# Tuning a helical minibinder against phosphopantetheine adenylyltransferase

The starting design is a 92-residue minibinder that lays its second and third helices against phosphopantetheine adenylyltransferase from a Clostridiales bacterium, covering a target helix and a neighbouring strand.

Target sequence: MKKMALCPGSFDPLTLGHYDIILRAAAMFDEVIVLVIKNTVKNAFLSPVQRVAFAEKCFEQYSNIRVDMHDGLLCEYAKEQGVTAIVKGVRGATDFEYESQLYAINRELENCETIFIPAKPEYAYISSTFVRDMILYNRPIALYLPPNSAEYLKIR

Starting binder sequence: MEELMSELERAARRLEDPNGLKPILENAARLLKREARKGDNQSTLELAQVIAMFLEDDSARSGDPDWQAAMAIAEELEAEFRPRVEEDRRRQ

The binder's second helix supplies mostly polar contacts: Asn27 and Arg34 hydrogen-bond to the backbone of the target strand, while Glu35, joined by the loop residue Asp40, pairs with target Lys38. On the third helix, binder Glu46, Leu47, Val50 and Phe54 cover target Val49 and Ala53.

All structures and binding outcomes here come from computation, and none is measured. Each mutant is made from the best design so far, called the reference, and compared with it. Replacements are always in the binder.

## 1. What does glutamate in place of Leu31 do?

Predicted binding is far weaker. Leu31 only grazes target Val52 and Asp68, yet the mutant has no reliable placement on the target. A likely reason is that a leucine-sized nonpolar group suits this spot, whereas a carboxylate would be partly buried near the acidic target Asp68.

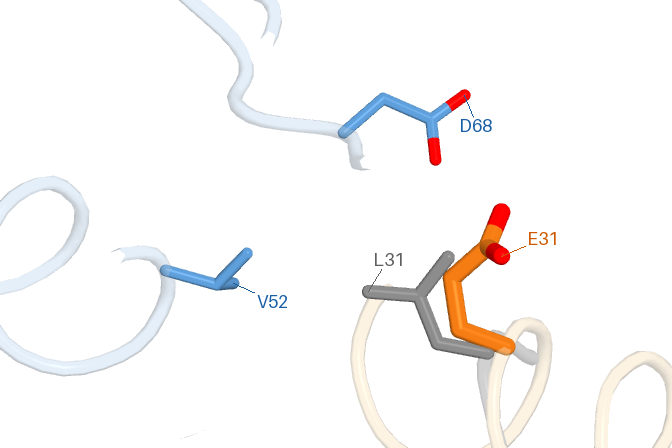
Glutamate (orange) in place of Leu31 (gray), laid onto the reference pose, with target Val52 and Asp68 (blue). Dashes in these pictures mark polar contacts in a single prediction; the text counts only contacts that most of the models share.

## 2. How does the binder fare with threonine in place of Leu21, asparagine in place of Asp40 and proline in place of Met53?

The calculation strongly disfavors this mutant and finds no convincing complex. In the reference, Leu21 has no lasting target contact, Asp40 pairs with target Lys38, and Met53 rests on target Lys154. Losing the charge could hurt, as could a proline within the third helix, but their effects cannot be separated.

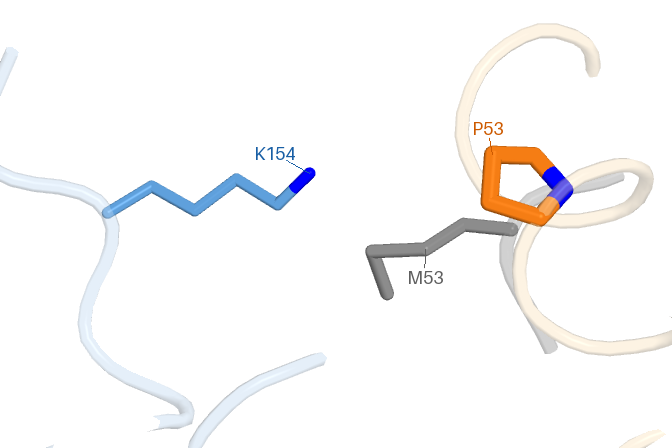
Proline in place of Met53, overlaid on the reference pose, with target Lys154.

## 3. What follows from arginine in place of Glu46?

The predicted effect is strongly negative. Glu46 hydrogen-bonds to target Ser47 and lies against target Val49, while the mutant's position is uncertain. Arginine is longer and donates hydrogen bonds where glutamate accepts them, so it probably cannot reproduce this fit.

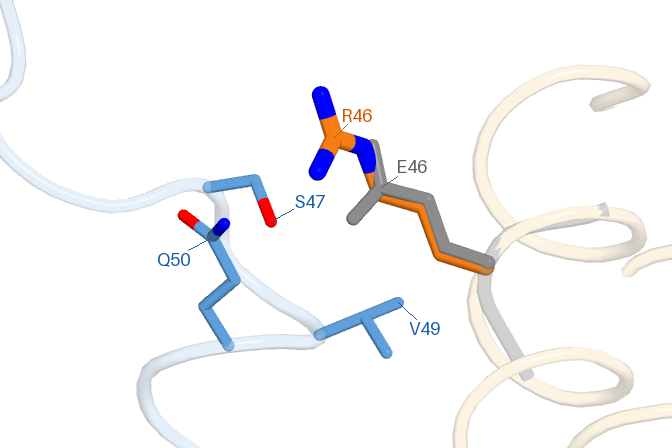
Arginine in place of Glu46, overlaid on the reference pose, with target Ser47, Val49 and Gln50.

## 4. What about tyrosine in place of Leu21 and leucine in place of Val50?

The pair is predicted to be very harmful. Leu50 still meets target Ala53, and Tyr21 brushes target Lys57. However, binder Ile24 loses target Glu60, binder Phe54 loses target Ala53, and the salt bridge from binder Asp57 to target Lys57 breaks. Extra bulk at either position may prop the surfaces apart.

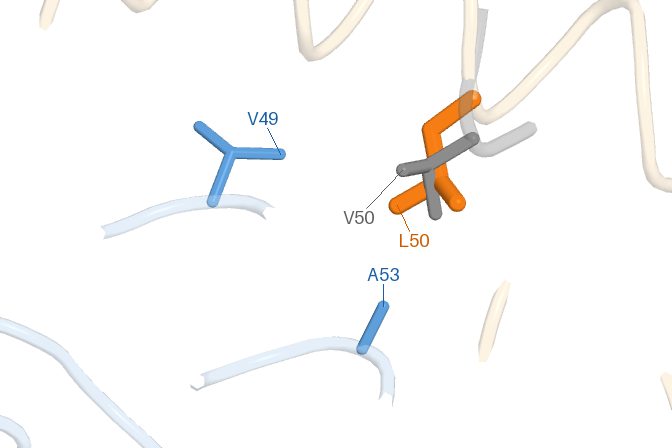
Leucine in place of Val50, with target Val49 and Ala53.

## 5. What happens with histidine in place of Arg34, glutamate in place of Lys38 and serine in place of Glu46?

Predicted binding is much weaker, and no dependable arrangement emerges. In the reference, Arg34 holds target Asp68 and the backbone of target Met69, binder Lys38 pairs with target Asp71, and Glu46 bonds to target Ser47. Two shortened side chains and a reversed charge plausibly undo several of these links at once.

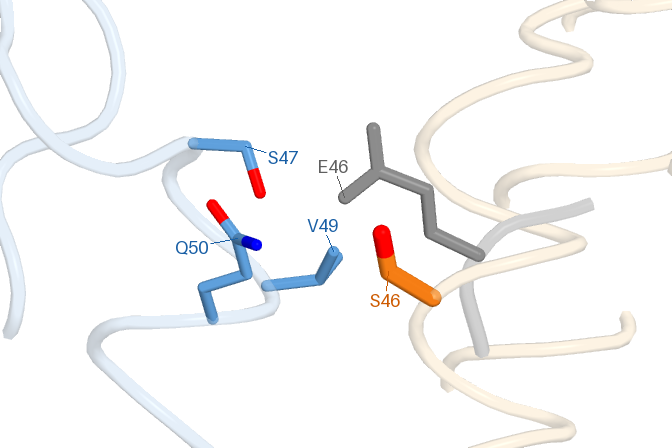
Serine in place of Glu46, with target Ser47, Val49 and Gln50.

## 6. How do glutamine in place of Lys38, asparagine in place of Glu46 and phenylalanine in place of Leu47 combine?

Together they are predicted to be highly deleterious. The original residues contact target Asp71, Ser47 and Val49, but the mutant cannot be placed with confidence. Losing Glu46 is a reasonable suspect, given mutant 3, though this result judges none of the replacements individually.

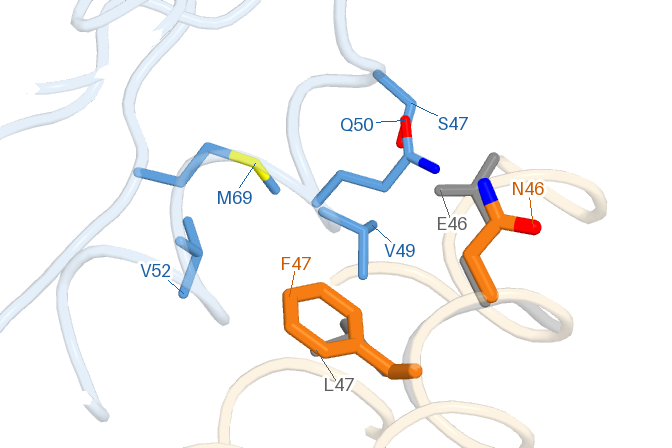
Phenylalanine in place of Leu47 and asparagine in place of Glu46, with target Ser47, Val49, Gln50, Val52 and Met69.

## 7. What is the effect of leucine in place of Glu35?

This replacement is heavily disfavored by the calculation, leaving the complex ill defined. Glu35 both pairs with target Lys38 and leans on target Met69. Leucine could offer methionine a nonpolar surface but cannot form a salt bridge, which suggests that the charge matters here.

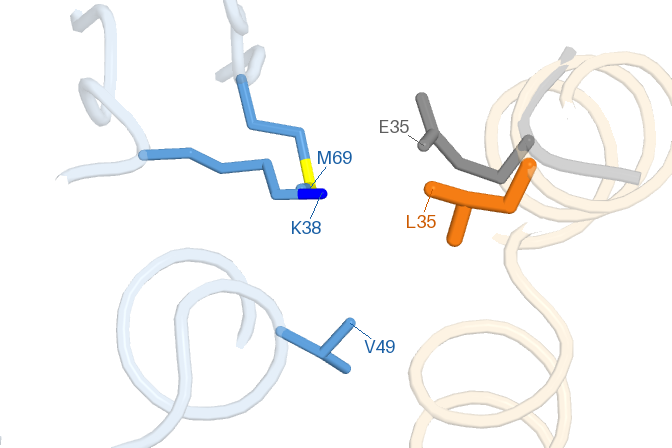
Leucine in place of Glu35, with target Lys38, Val49 and Met69.

## 8. What comes of serine in place of Leu31, lysine in place of Glu35 and threonine in place of Leu47?

The predicted effect is large and negative, with no trustworthy binding geometry. Two leucines near target Val52 and Val49 become small polar residues, and a partner of target Lys38 turns positive. Lost packing and charge repulsion may both contribute. The starting design remains the reference.

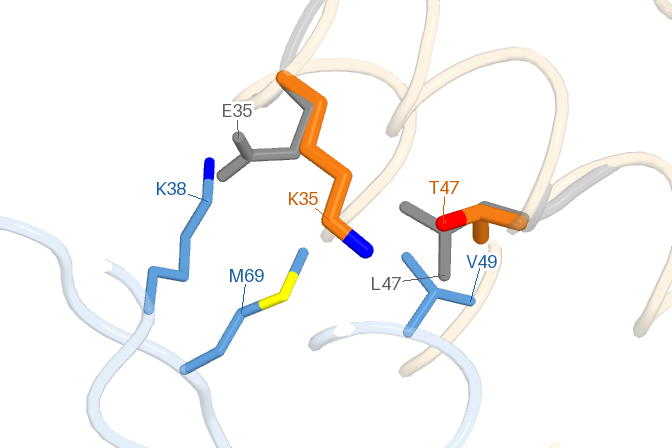
Lysine in place of Glu35 and threonine in place of Leu47, overlaid on the reference pose, with target Lys38, Val49 and Met69.

## 9. What does alanine in place of Pro83 change?

Predicted binding is stronger, and this mutant becomes the reference. Neither residue keeps a contact with the target, so the interface does not explain the gain. Position 83 lies in the binder's fourth helix, which alanine may steady by restoring the backbone hydrogen bond that proline cannot donate.

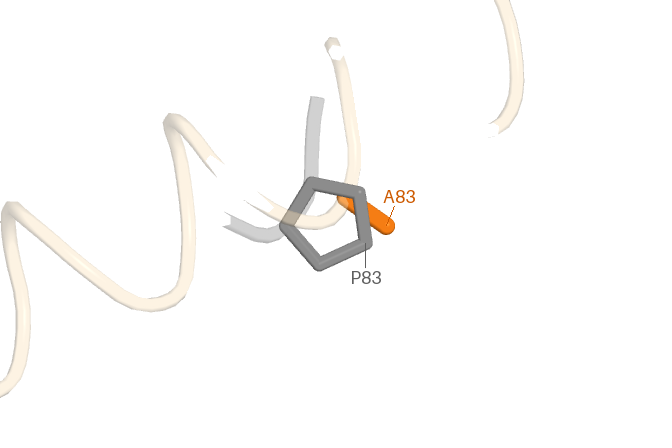
Alanine in place of Pro83, with no target residue near enough to draw.

## 10. How does aspartate in place of Ser43 fare?

It is predicted to be very harmful in this reference. Ser43, on the third helix, lightly touches target Lys38 and Val49, and the mutant finds no reliable placement. The contacts leave this unexplained, since an acid near a lysine could in principle form a salt bridge.

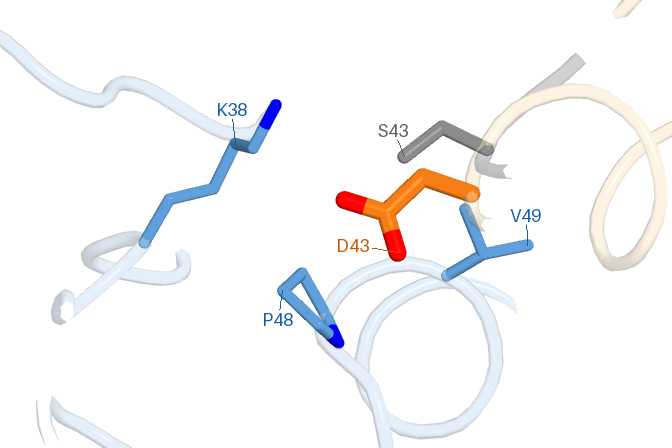
Aspartate in place of Ser43, overlaid on the reference pose, with target Lys38, Pro48 and Val49.

## 11. What results from tryptophan in place of Asn27, valine in place of Leu31 and lysine in place of Arg34?

Predicted binding is far weaker, and the binder's position becomes doubtful. Asn27 and Arg34 normally grip target Glu56 and Asp68 and the backbone of target Val67 and Met69, with binder Leu31 between them. Bulky tryptophan, shorter valine and lysine, which lacks arginine's forked tip, probably match this edge poorly, in unknown proportions.

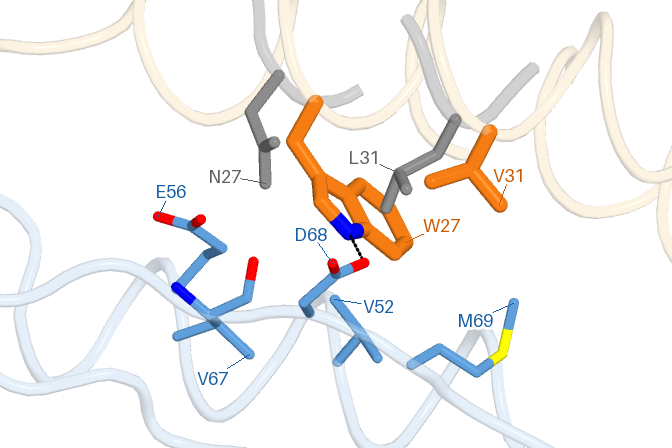
Tryptophan in place of Asn27 and valine in place of Leu31, with target Val52, Glu56, Val67, Asp68 and Met69.

## 12. What about methionine in place of Glu46 and isoleucine in place of Leu47?

The calculation strongly disfavors the pair and yields no credible complex. Both original residues press against target Val49, and methionine cannot be expected to keep glutamate's hydrogen bond to target Ser47. That loss fits the other results at position 46, although isoleucine's branching may also matter.

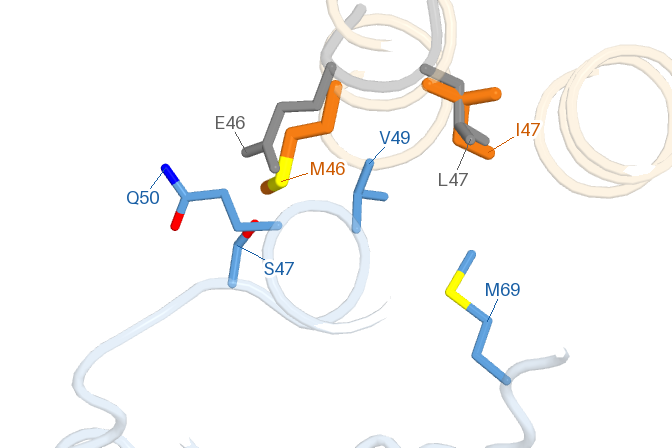
Methionine in place of Glu46 and isoleucine in place of Leu47, overlaid on the reference pose, with target Ser47, Val49, Gln50 and Met69.

## 13. What do arginine in place of Pro18, proline in place of Ala60 and alanine in place of Val85 do together?

Their predicted effect is negative, so they are set aside. Positions 18 and 60 lie in loops and position 85 in the fourth helix, and none holds a target contact before or after. Any cause is presumably indirect, perhaps in the binder's own fold.

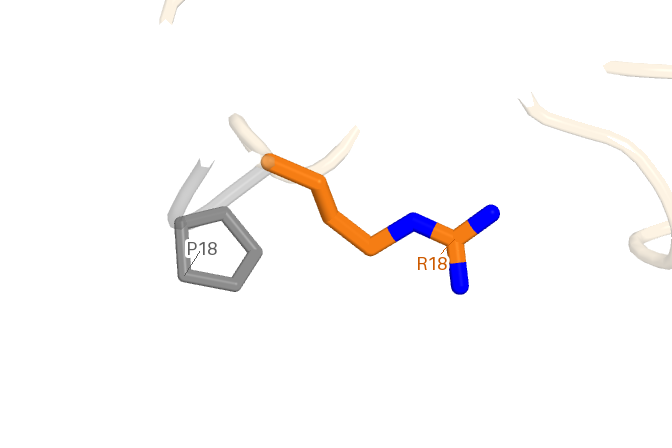
Arginine in place of Pro18, with no target residue near enough to draw.

## 14. What happens with glutamine in place of Asp57?

The replacement is predicted to be about neutral, and the reference keeps Asp57. The salt bridge to target Lys57 becomes a hydrogen bond with the same residue, suggesting that a full charge is dispensable here.

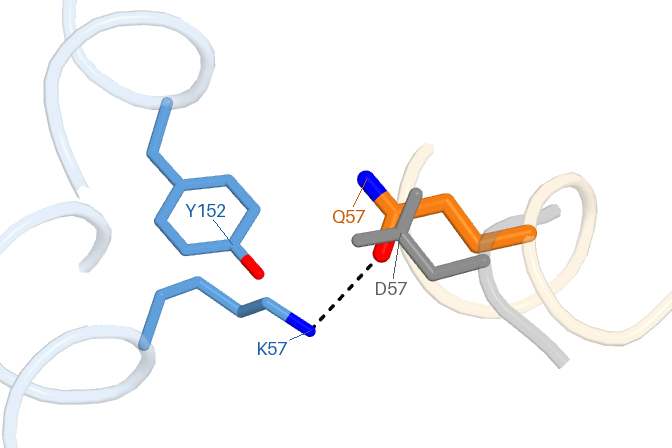
Glutamine in place of Asp57, with target Lys57 and Tyr152.

## 15. How does the binder fare with phenylalanine in place of Leu15, aspartate in place of Ala28 and phenylalanine in place of Leu47?

The combination is predicted to be beneficial, and all three replacements enter the reference. Phe47 keeps leucine's contact with target Val49 and also reaches target Met69, while Phe15 has no persistent target contact. Asp28 brings a like charge near target Glu56, and two salt bridges disappear: binder Arg30 with target Asp68, and binder Asp57 with target Lys57.

The ring's broader packing may outweigh those costs, but no mutant isolates it, and it does not rescue mutant 6.

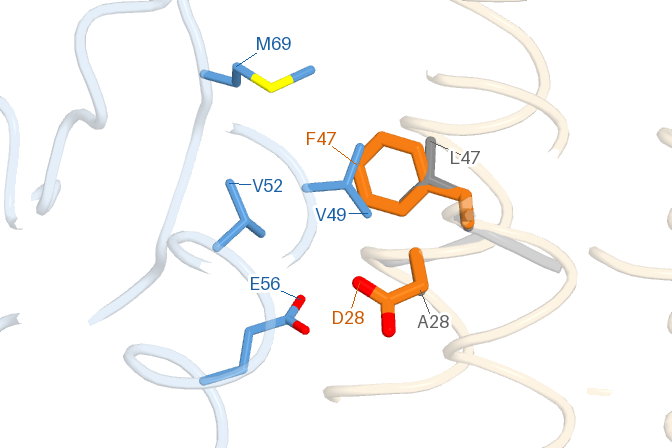
Phenylalanine in place of Leu47 and aspartate in place of Ala28, with target Val49, Val52, Glu56 and Met69.

## 16. What follows from arginine in place of Pro18 and aspartate in place of Ser43?

Predicted binding is stronger, and both are carried forward. Where serine made only glancing contact, Asp43 forms a salt bridge with target Lys38 and nestles against target Val49 and Met69. Binder Ile24 also picks up target Glu60, while Arg18 has no steady partner on the target.

The same aspartate is strongly disfavored in mutant 10, so context evidently matters. Phe47, one helical turn away, may help seat it, though binder Phe15, Arg18 and Asp28 are also new since then.

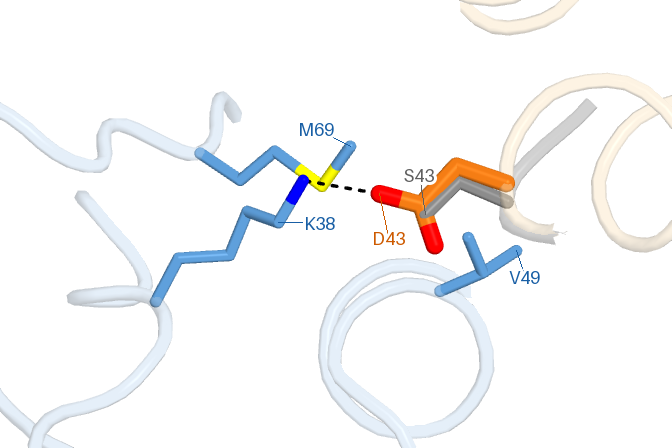
Aspartate in place of Ser43, with target Lys38, Val49 and Met69.

## 17. What comes of proline in place of Asn27, proline in place of Lys38 and methionine in place of Phe47?

This mutant is predicted to be highly deleterious, and the reference stands. Pro27 loses the hydrogen bonds to target Glu56 and Val67, and Met47 touches target Val49 but not Met69. Binder position 38 has no stable contact in either design. The binder shifts, its Ile24 leaving target Glu56 and Glu60 and its Lys22 bonding to the backbone of target Phe59, Tyr62 and Ile65. Two prolines may well distort the second helix.

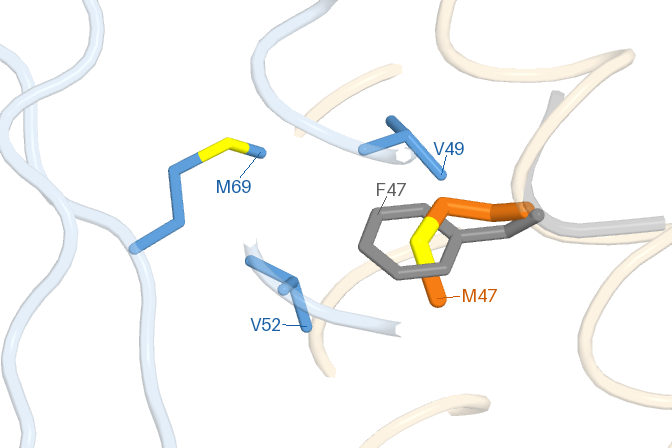
Methionine in place of Phe47, with target Val49, Val52 and Met69.

## What this target wants from a binder

Mutant 16 is the best design overall, with far stronger predicted binding than the start. It carries Phe15, Arg18, Asp28, Asp43, Phe47 and Ala83.

Final binder sequence: MEELMSELERAARRFEDRNGLKPILENDARLLKREARKGDNQDTLEFAQVIAMFLEDDSARSGDPDWQAAMAIAEELEAEFRARVEEDRRRQ

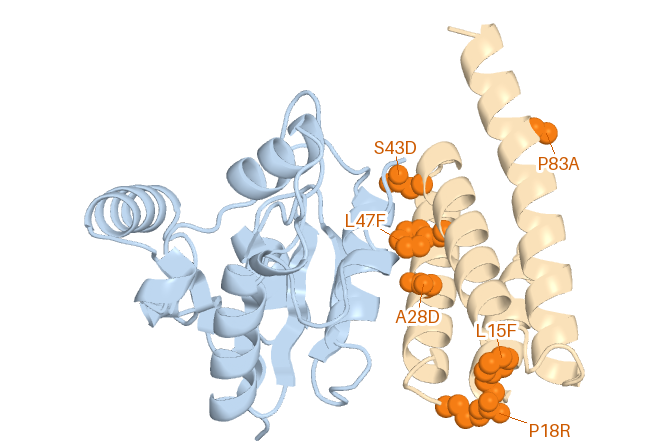
The whole final complex, with the target pale blue, the binder pale orange and side chains that differ from the start as orange spheres.

The predictions favor a closely fitted nonpolar patch over target Val49, Ala53 and Met69, supplied by binder Phe47, a compact Val50 and Phe54, with Leu31 alongside. They also favor acids around target Lys38: binder Glu35, Asp40 and, in the final design's surroundings, Asp43. Specific hydrogen bonds complete the interface, from binder Glu46 to target Ser47 and from binder Asn27 and Arg34 to the target strand.

Single replacements give the clearest support for keeping binder Leu31, Glu35 and Glu46, whereas the charge at binder position 57 appears optional. The calculation disfavors an acid at binder position 31, removal of the acids at 35 and 46, and combinations that add bulk at 21 and 50 or put proline in the contacting helices. Even away from the interface, at helical position 83, it favors alanine over proline.